Client: This site on a two-domain glycosyltransferase from Gammaproteobacteria mixes charged side chains, hydrophobic patches and exposed backbone. How does an antibody Fv cover the greasy parts while giving the polar groups partners to replace water?

The target sequence is: MSNRLSVVMIAKNAADLLPDCLGSVSWADEIIVLDSGSTDNTVELARGLGAQVYTHTDWRGYGIQRQRAQDYATGDWVFDDRYR

The starting Fv is: VH: QVQLVQSGAEVKKPGASVKVSCKASGYTFTSHLMHWVRQAPGQGLEWMGTIVPSTGLTNYAQKFQGRVSMTRDTSTSTVYMELSSLRYEDTAVYYCARDMDWDRSGSESYYYDALDYWGQGTLVTVSS VL: QSVLTQPASVSGSPGQSITISCTGTSSDVLKNKPVSWYQQHPGKAPKLMIYENSKRPSGVSSRFSGSKSGNTASLTISGLQAEDEADYYCFSLVLFKTYVFGGGTKLTVL

Modelled complex:
């Protein structure tokens, strides 16, 4: 199968939202969460829900964080889910 | 020093259930995911699932969905794996393994998904 | 049916370098995925040797090195010693919610 779908999202302190967010995209083959330096359970929950998590705390704006997240994606199609 | 100590070997009949414990010490129990991995005699390692100790959230390998239950007790820093409806092919050594590097104070970037400390293993034998 | 393919066995003589590969069955399985490597001696629990493709935990000999190029991760052992005779496994989160070990490689030191 060569039609893999990746969902990418950036997140910071999003623990309350993540179960619903990741549930809504559970159809994806790959979920990338770029953590911007969470201090709550965001990273723990994202990893527990099976997402691939990367942390970059050197915030340089949404565009750069989104590009970092997209650069980790490996799917044939990439969906950029805008959650903070 | 980090240590994961598992319960002792078990002999079970087909159709029974087994519950293996893994007591963690030497680190903050709720700061690291815990994985369960098994190894049948002469075979490779097989990932079974992961538990988030702080919340109890679990993620099971599809092969075991419906037969495996992972739980934890934060007051005793212990995780449990229960496998039901046992078959002969469930004969294996069962390991708990801690996920690495949850505590990120001061760091810039991380990659995750490594198992840095392992329990000693628990042999479960399924025979009639 | 692991999506991570390793050779079943490799061998080398003391002092040589050997490399064990771990390749995704599709060309993008390991792209941008961190890979870790484990050593297992008979009767013992596995031991983490390499994480994040190329990093060594404290206490692991610098004779062990890791690399990854696209869809293939590699573990290299230089200055091969008898004690390196063991099984070696790669490990990664390869799809949403799915962690996978490679099939394992038996290293024999001749």
């Amino acid at each position: 199968m060569s039609n893999r779908l990746s969902v990418v999202m950036i997140a910071k302190n999003a623990a309350d939202l993540l179960p619903d967010c990741l549930g809504s995209v559970s159809w994806a083959d790959e979920i990338i969460v770029l953590d911007s330096g969470s201090t709550d359970n965001t990273v723990e929950l994202a990893r527990g829900l099976g997402a691939q998590v990367y942390t970059h705390t050197d915030w340089r704006g949404y565009g750069i964080q989104r590009q970092r997240a997209q650069d980790y994606a490996t799917g044939d199609w990439v969906f950029d889910d805008r959650y903070r | 020093q980090v240590q994961l100590v598992q319960s002792g070997a078990e002999v079970k009949k087909p159709g029974a259930s087994v519950k293996v414990s893994c007591k963690a010490s030497g680190y903050t129990f709720t700061s690291h995911l815990m994985h369960w991995v098994r190894q049948a005699p002469g075979q490779g390692l097989e990932w079974m699932g992961t538990i988030v100790p702080s919340t109890g959230l679990t993620n099971y390998a599809q092969k075991f969905q419906g037969r495996v239950s992972m739980t934890r007790d934060t007051s005793t820093s212990t995780v449990y794996m229960e496998l039901s409806s046992l078959r002969y092919e469930d004969t294996a050594v069962y390991y708990c393994a801690r996920d690495m590097d949850w505590d990120r104070s001061g760091s810039e970037s991380y990659y995750y998904d490594a198992l840095d400390y392992w329990g000693q293993g628990t042999l479960v034998t399924v025979s009639s | 049916q692991s999506v991570l393919t390793q050779p079943a066995s490799v061998s080398g003589s003391p002092g040589q370098s050997i490399t064990i590969s771990c390749t995704g069955t599709s060309s993008d399985v390991l792209k941008n995925k961190p890979v870790s490597w484990y050593q297992q001696h008979p009767g013992k629990a596995p031991k983490l040797m390499i994480y994040e493709n190329s990093k060594r935990p404290s206490g692991v000999s610098s004779r062990f090195s890791g690399s990854k190029s696209g869809n293939t991760a590699s573990l290299t052992i230089s200055g091969l010693q008898a004690e390196d005779e063991a099984d070696y496994y790669c490990f990664s989160l390869v799809l949403f919610k799915t962690y996978v070990f490679g099939g394992g490689t038996k290293l024999t030191v001749l």

Consultant: A structural model supplies every pose and outcome here, so they are plausible predictions, untested by experiment. Numbering runs sequentially along each chain, and binder residues are marked VH or VL.

At the start, CDR-H3 pairs its backbone with target T55 and T57, while VH D99 and D113 form salt bridges with target R47. VL K33 pairs with target E30, and VL F96 rests against target S26, I31, G50 and A51.

Client: What does the first trial, VH N59G in CDR-H2, do?

Consultant: It is predicted to bind far worse. The asparagine only grazes target G48 and G50, yet with glycine the complex has no reliable pose. Added backbone freedom may unsettle the loop, but the contacts alone don't explain the loss.

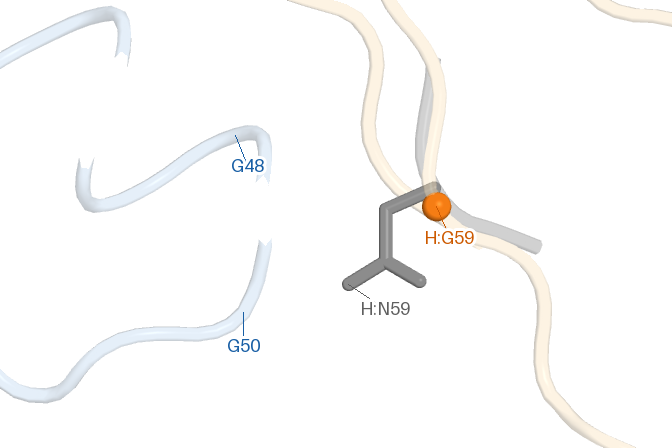
VH N59G near target G48 and G50, with the old side chain gray, the new one orange and target residues blue. The close-ups each come from a single predicted structure, whose polar contacts are dashed; only those that persist from model to model count as bonds in the text.

Client: And VH N59D together with VL F96P?

Consultant: The pair is predicted to be strongly deleterious, and its placement is uncertain. Aspartate adds charge near target G48 and G50. Proline removes the aromatic ring and the amide hydrogen from a residue whose backbone bonds to target D29. Either swap could be responsible.

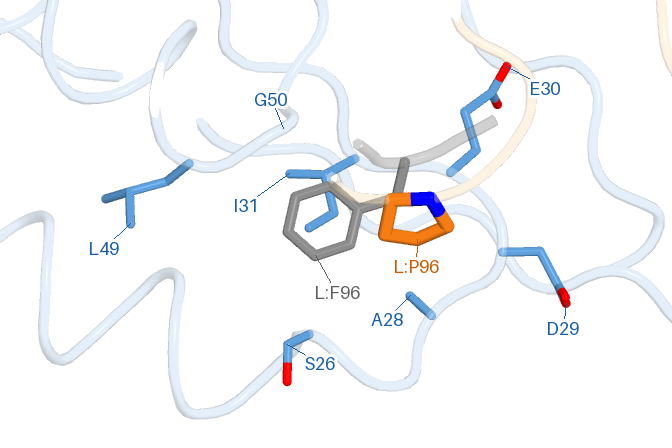
VL F96P with target S26, D29, I31 and G50.

Client: What about VH T30S with VL K33H?

Consultant: This variant is predicted to bind worse, with no dependable pose. VH T30 only brushes target E44, whereas VL K33 has its salt bridge to target E30 and lies against Q52. A shorter, mostly neutral histidine would probably lose that bridge, though neither swap is tested alone.

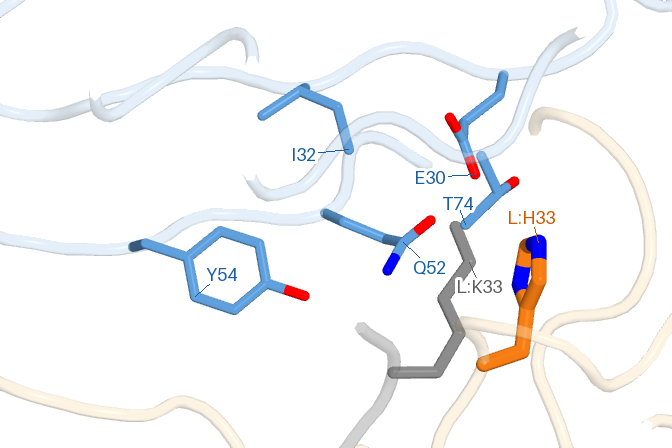
VL K33H with target E30, Q52 and Y54.

Client: How does VH V52R fare?

Consultant: It is predicted to destabilize the complex greatly. Valine sits just within reach of target E44 and G48. Arginine could in principle pair with that glutamate, but no trustworthy pose emerges. Perhaps the space is too tight for a long, charged side chain.

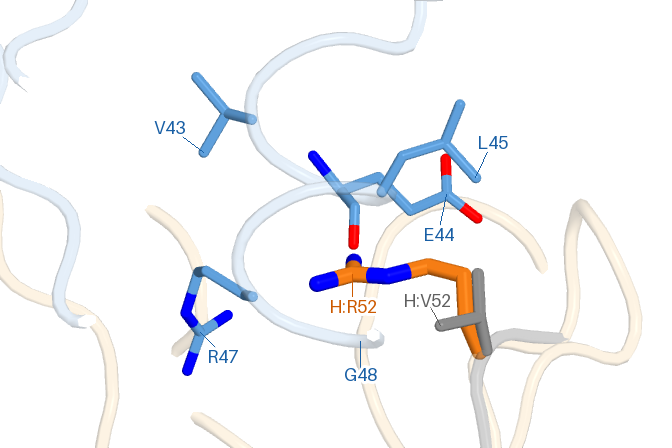
VH V52R laid onto the earlier design's pose, near target E44, R47 and G48.

Client: What happens with VH N59Y?

Consultant: Much worse binding is predicted, and the light touch on target G48 and G50 gives way to an uncertain pose. Since both removing and enlarging this side chain are costly, I infer that asparagine's size and polarity suit the spot. The starting design remains the incumbent, our best so far.

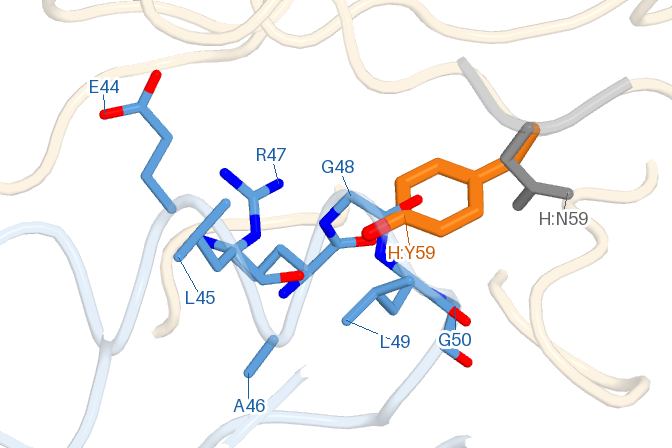
VH N59Y laid onto the earlier design's pose, near target G48, L49 and G50.

Client: And VH W102P, in CDR-H3?

Consultant: It is predicted to bind far better and becomes the incumbent. Tryptophan leans on target V43, while proline makes no lasting target contact. VH Y110 gains packing against target T55, but the VH R104 hydrogen bond to target S38 and the VL D28 salt bridge to target R4 disappear. That exchange hardly explains the gain. Proline restricts the backbone, so it may favor a loop shape that fits the site.

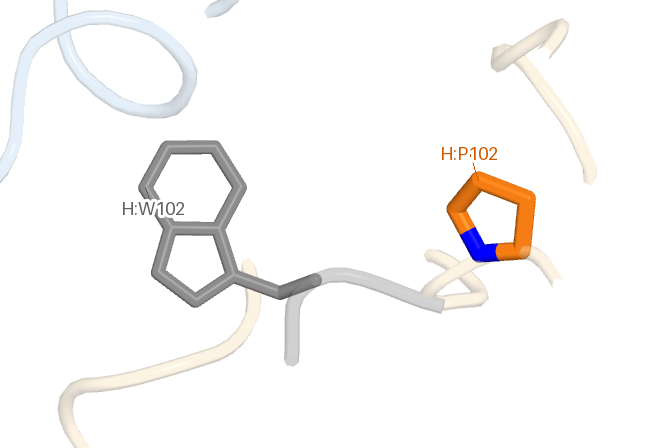
VH W102P, with the old binder laid onto the new pose and no target residue near enough to draw.

Client: What does VH S109L do on that background?

Consultant: The swap is predicted to be deleterious and is dropped. Serine lies against target H56; leucine instead packs against target T55 and takes over the backbone bond from VH Y110. VH S107 gains bonds to target T57, but VH Y110 and Y111 lose their packing on target T55 and Y54, respectively. The lost aromatic packing may outweigh the gains.

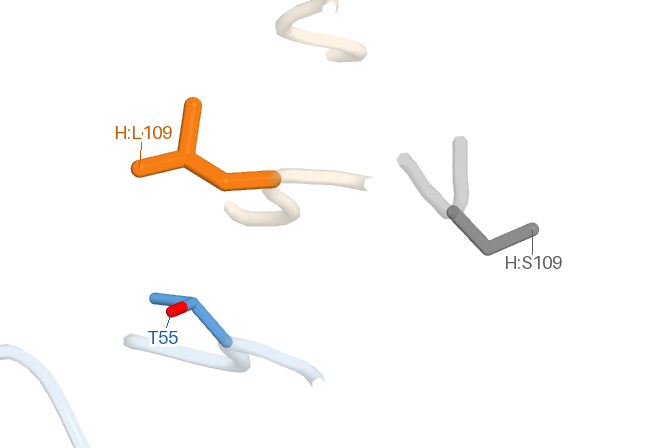
VH S109L beside target T55, with the old binder laid onto the new pose.

Client: How about VL F96W, in CDR-L3?

Consultant: Binding is predicted to be much worse. Tryptophan leaves phenylalanine's patch for target W27, A28 and D29, giving up the backbone bond to D29. VL K97 and N32 also lose their bonds to target G50 and D71, respectively, although VL D28 regains its salt bridge. The larger ring apparently cannot fit the same seat.

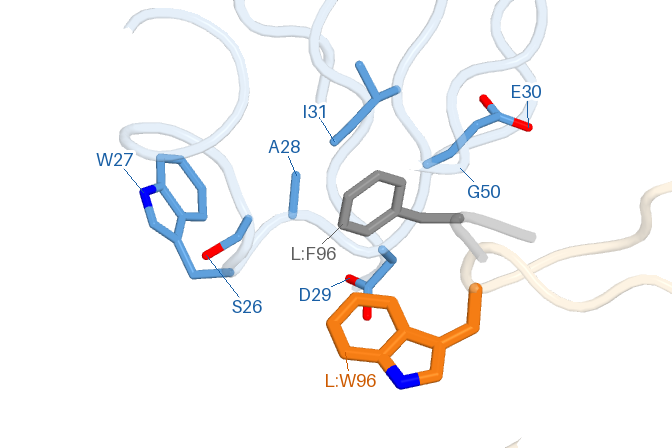
VL F96W with target S26, W27, A28, D29 and I31.

Client: What comes of VH E108I with VL V29L?

Consultant: Together they are predicted to stabilize the complex, and both carry forward. The glutamate only skims target T55, whereas isoleucine packs against target H56. VL L29 comes just within reach of target R4. VH S107 now bonds to target T57, and VH S109 replaces VH Y110 in pairing with target T55.

A similar backbone shift accompanies VH S109L, so the shift alone seems insufficient. Hydrophobic contact with the histidine ring may help, but the two swaps' effects cannot be separated.

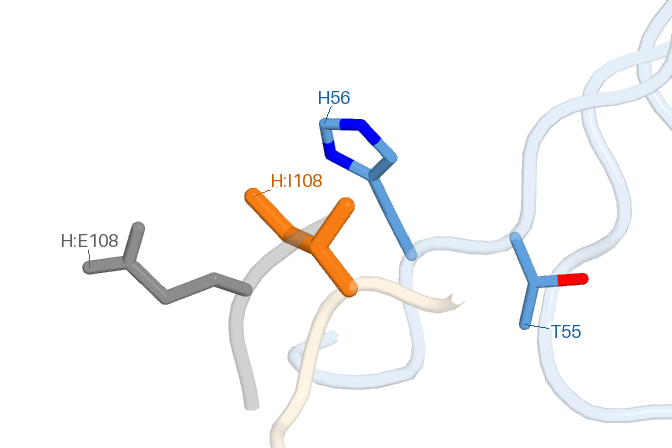
VH E108I with target T55 and H56.

Client: And VH Y111H?

Consultant: It is predicted to bind worse. In the incumbent, VH Y111 occupies the place VH Y112 holds in the starting design, against target V43, R47, V53 and Y54, with a hydrogen bond to T55. Histidine keeps these partners, and some contacts even appear elsewhere, so the contacts don't explain the result. A smaller, more polar ring may cover the patch less well.

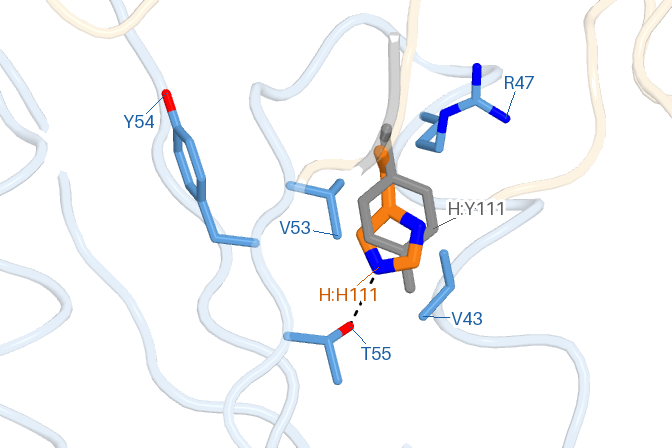
VH Y111H among target V43, R47, V53, Y54 and T55.

Client: How does the trial of VH V52I with VL D28K turn out?

Consultant: The pair is predicted to be beneficial, giving a new incumbent. By now VH V52 packs against target E44 and G48; isoleucine keeps both and reaches L45, though VH L57 loses touch with target L49. VL K28 only grazes target R4 and T74, and the aspartate it replaces has no salt bridge at this stage. Extra nonpolar packing is a plausible reason, but either swap may contribute.

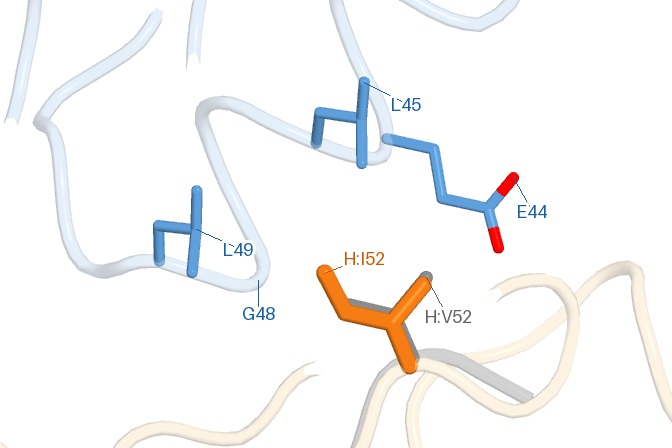
VH V52I with target E44, L45, G48 and L49.

Client: What about VL F96L with VL Y99E?

Consultant: They are predicted to destabilize the complex severely. Leucine keeps the backbone bond to target D29 and rests on that residue, but loses the ring's packing against target S26, E30, I31, G50 and A51. Glutamate loses tyrosine's faint contact with target R47 and forms no salt bridge. CDR-L1 also loses contacts with target R4 and T74. The vacated patch is a likely cause, though the new charge could matter too.

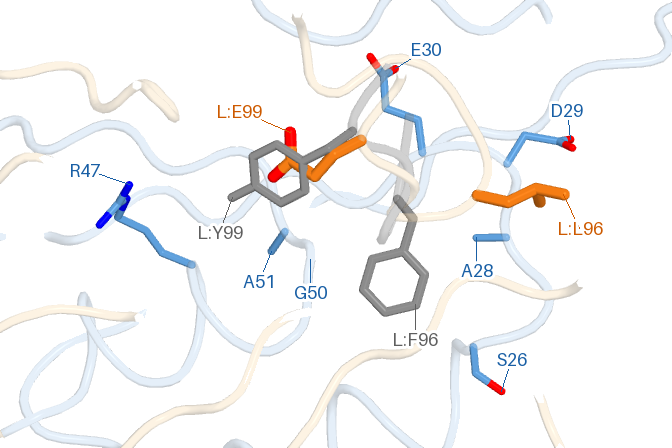
VL F96L and VL Y99E with target S26, D29, E30, R47, G50 and A51.

Client: And VL L29F with VL L93V?

Consultant: This variant is predicted to bind far worse. VL L93 packs against target Q52 and bonds to it through its backbone; the shorter valine does neither. VL F29 loses leucine's slight contact with target R4. Although VH Y110 gains packing, the VH D113 salt bridge to target R47 and the CDR-L1 bonds to target R4 vanish. This suggests a disturbance across both chains, which either swap might cause.

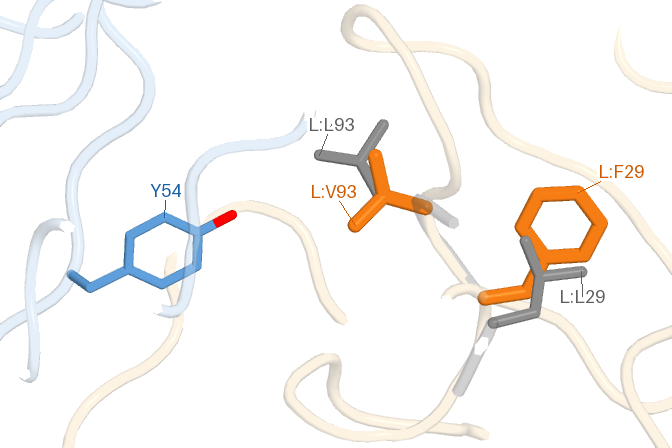
VL L93V and VL L29F with target Y54, the old binder laid onto the new pose.

Client: What does VL F96A do alone?

Consultant: It is predicted to be deleterious. Alanine retains the backbone bond and touches target D29, E30 and I31, but no longer packs against target S26, G50 or A51. VL hydrogen bonds to target R4 and Q52 are lost too. With both larger and smaller replacements faring worse, phenylalanine's shape appears to matter.

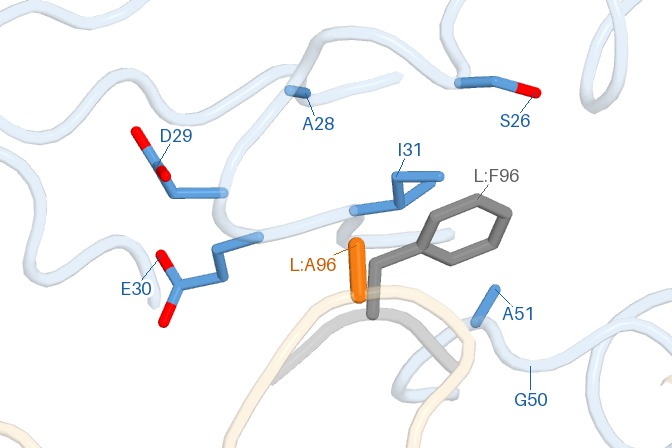
VL F96A with target S26, D29, E30, I31, G50 and A51.

Client: And VL K97R?

Consultant: The swap is predicted to be neutral, so the incumbent stays. Both residues make the same backbone bond to target G50, which probably explains why exchanging one positive side chain for another matters little.

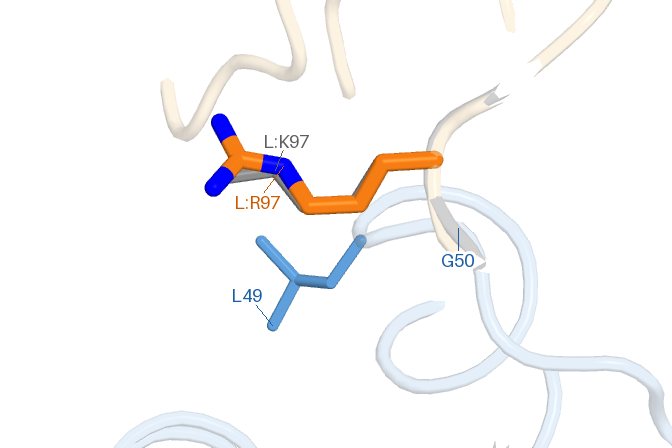
VL K97R beside target L49 and G50.

Client: Which design is best overall?

Consultant: The one carrying VH V52I, W102P and E108I with VL D28K and V29L, which is predicted to bind far better than the start.

Its sequence is: VH: QVQLVQSGAEVKKPGASVKVSCKASGYTFTSHLMHWVRQAPGQGLEWMGTIIPSTGLTNYAQKFQGRVSMTRDTSTSTVYMELSSLRYEDTAVYYCARDMDPDRSGSISYYYDALDYWGQGTLVTVSS VL: QSVLTQPASVSGSPGQSITISCTGTSSKLLKNKPVSWYQQHPGKAPKLMIYENSKRPSGVSSRFSGSKSGNTASLTISGLQAEDEADYYCFSLVLFKTYVFGGGTKLTVL

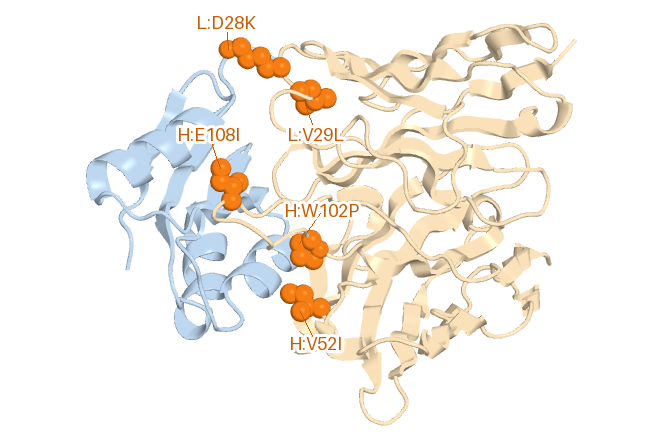
The whole final complex, with the target pale blue, the binder pale orange and side chains that differ from the start as orange spheres.

Client: So what does this target want from a binder?

Consultant: The predictions favor well-fitted aromatic rings: phenylalanine at VL 96 against target S26, I31, G50 and A51, and tyrosine at VH 111 against target V43, R47, V53 and Y54. They also favor aliphatic packing by VH I52 on the target helix around L45, VH I108 on target H56 and VL L93 on target Q52, although that evidence comes from paired swaps.

The favored design matches target R47 with the acids VH D99 and D113, and target E30 with VL K33. Its backbone pairs with target T57 and T55 through VH S107 and S109, and with target D29 and G50 through VL F96 and K97, where arginine also serves. Proline at VH 102 gives the largest predicted gain, perhaps by shaping the loop.

The predictions argue against resizing VL F96, replacing VH N59, or placing arginine at VH 52, leucine at VH 109 or histidine at VH 111. They also caution against assuming that a residue with little target contact is free to change.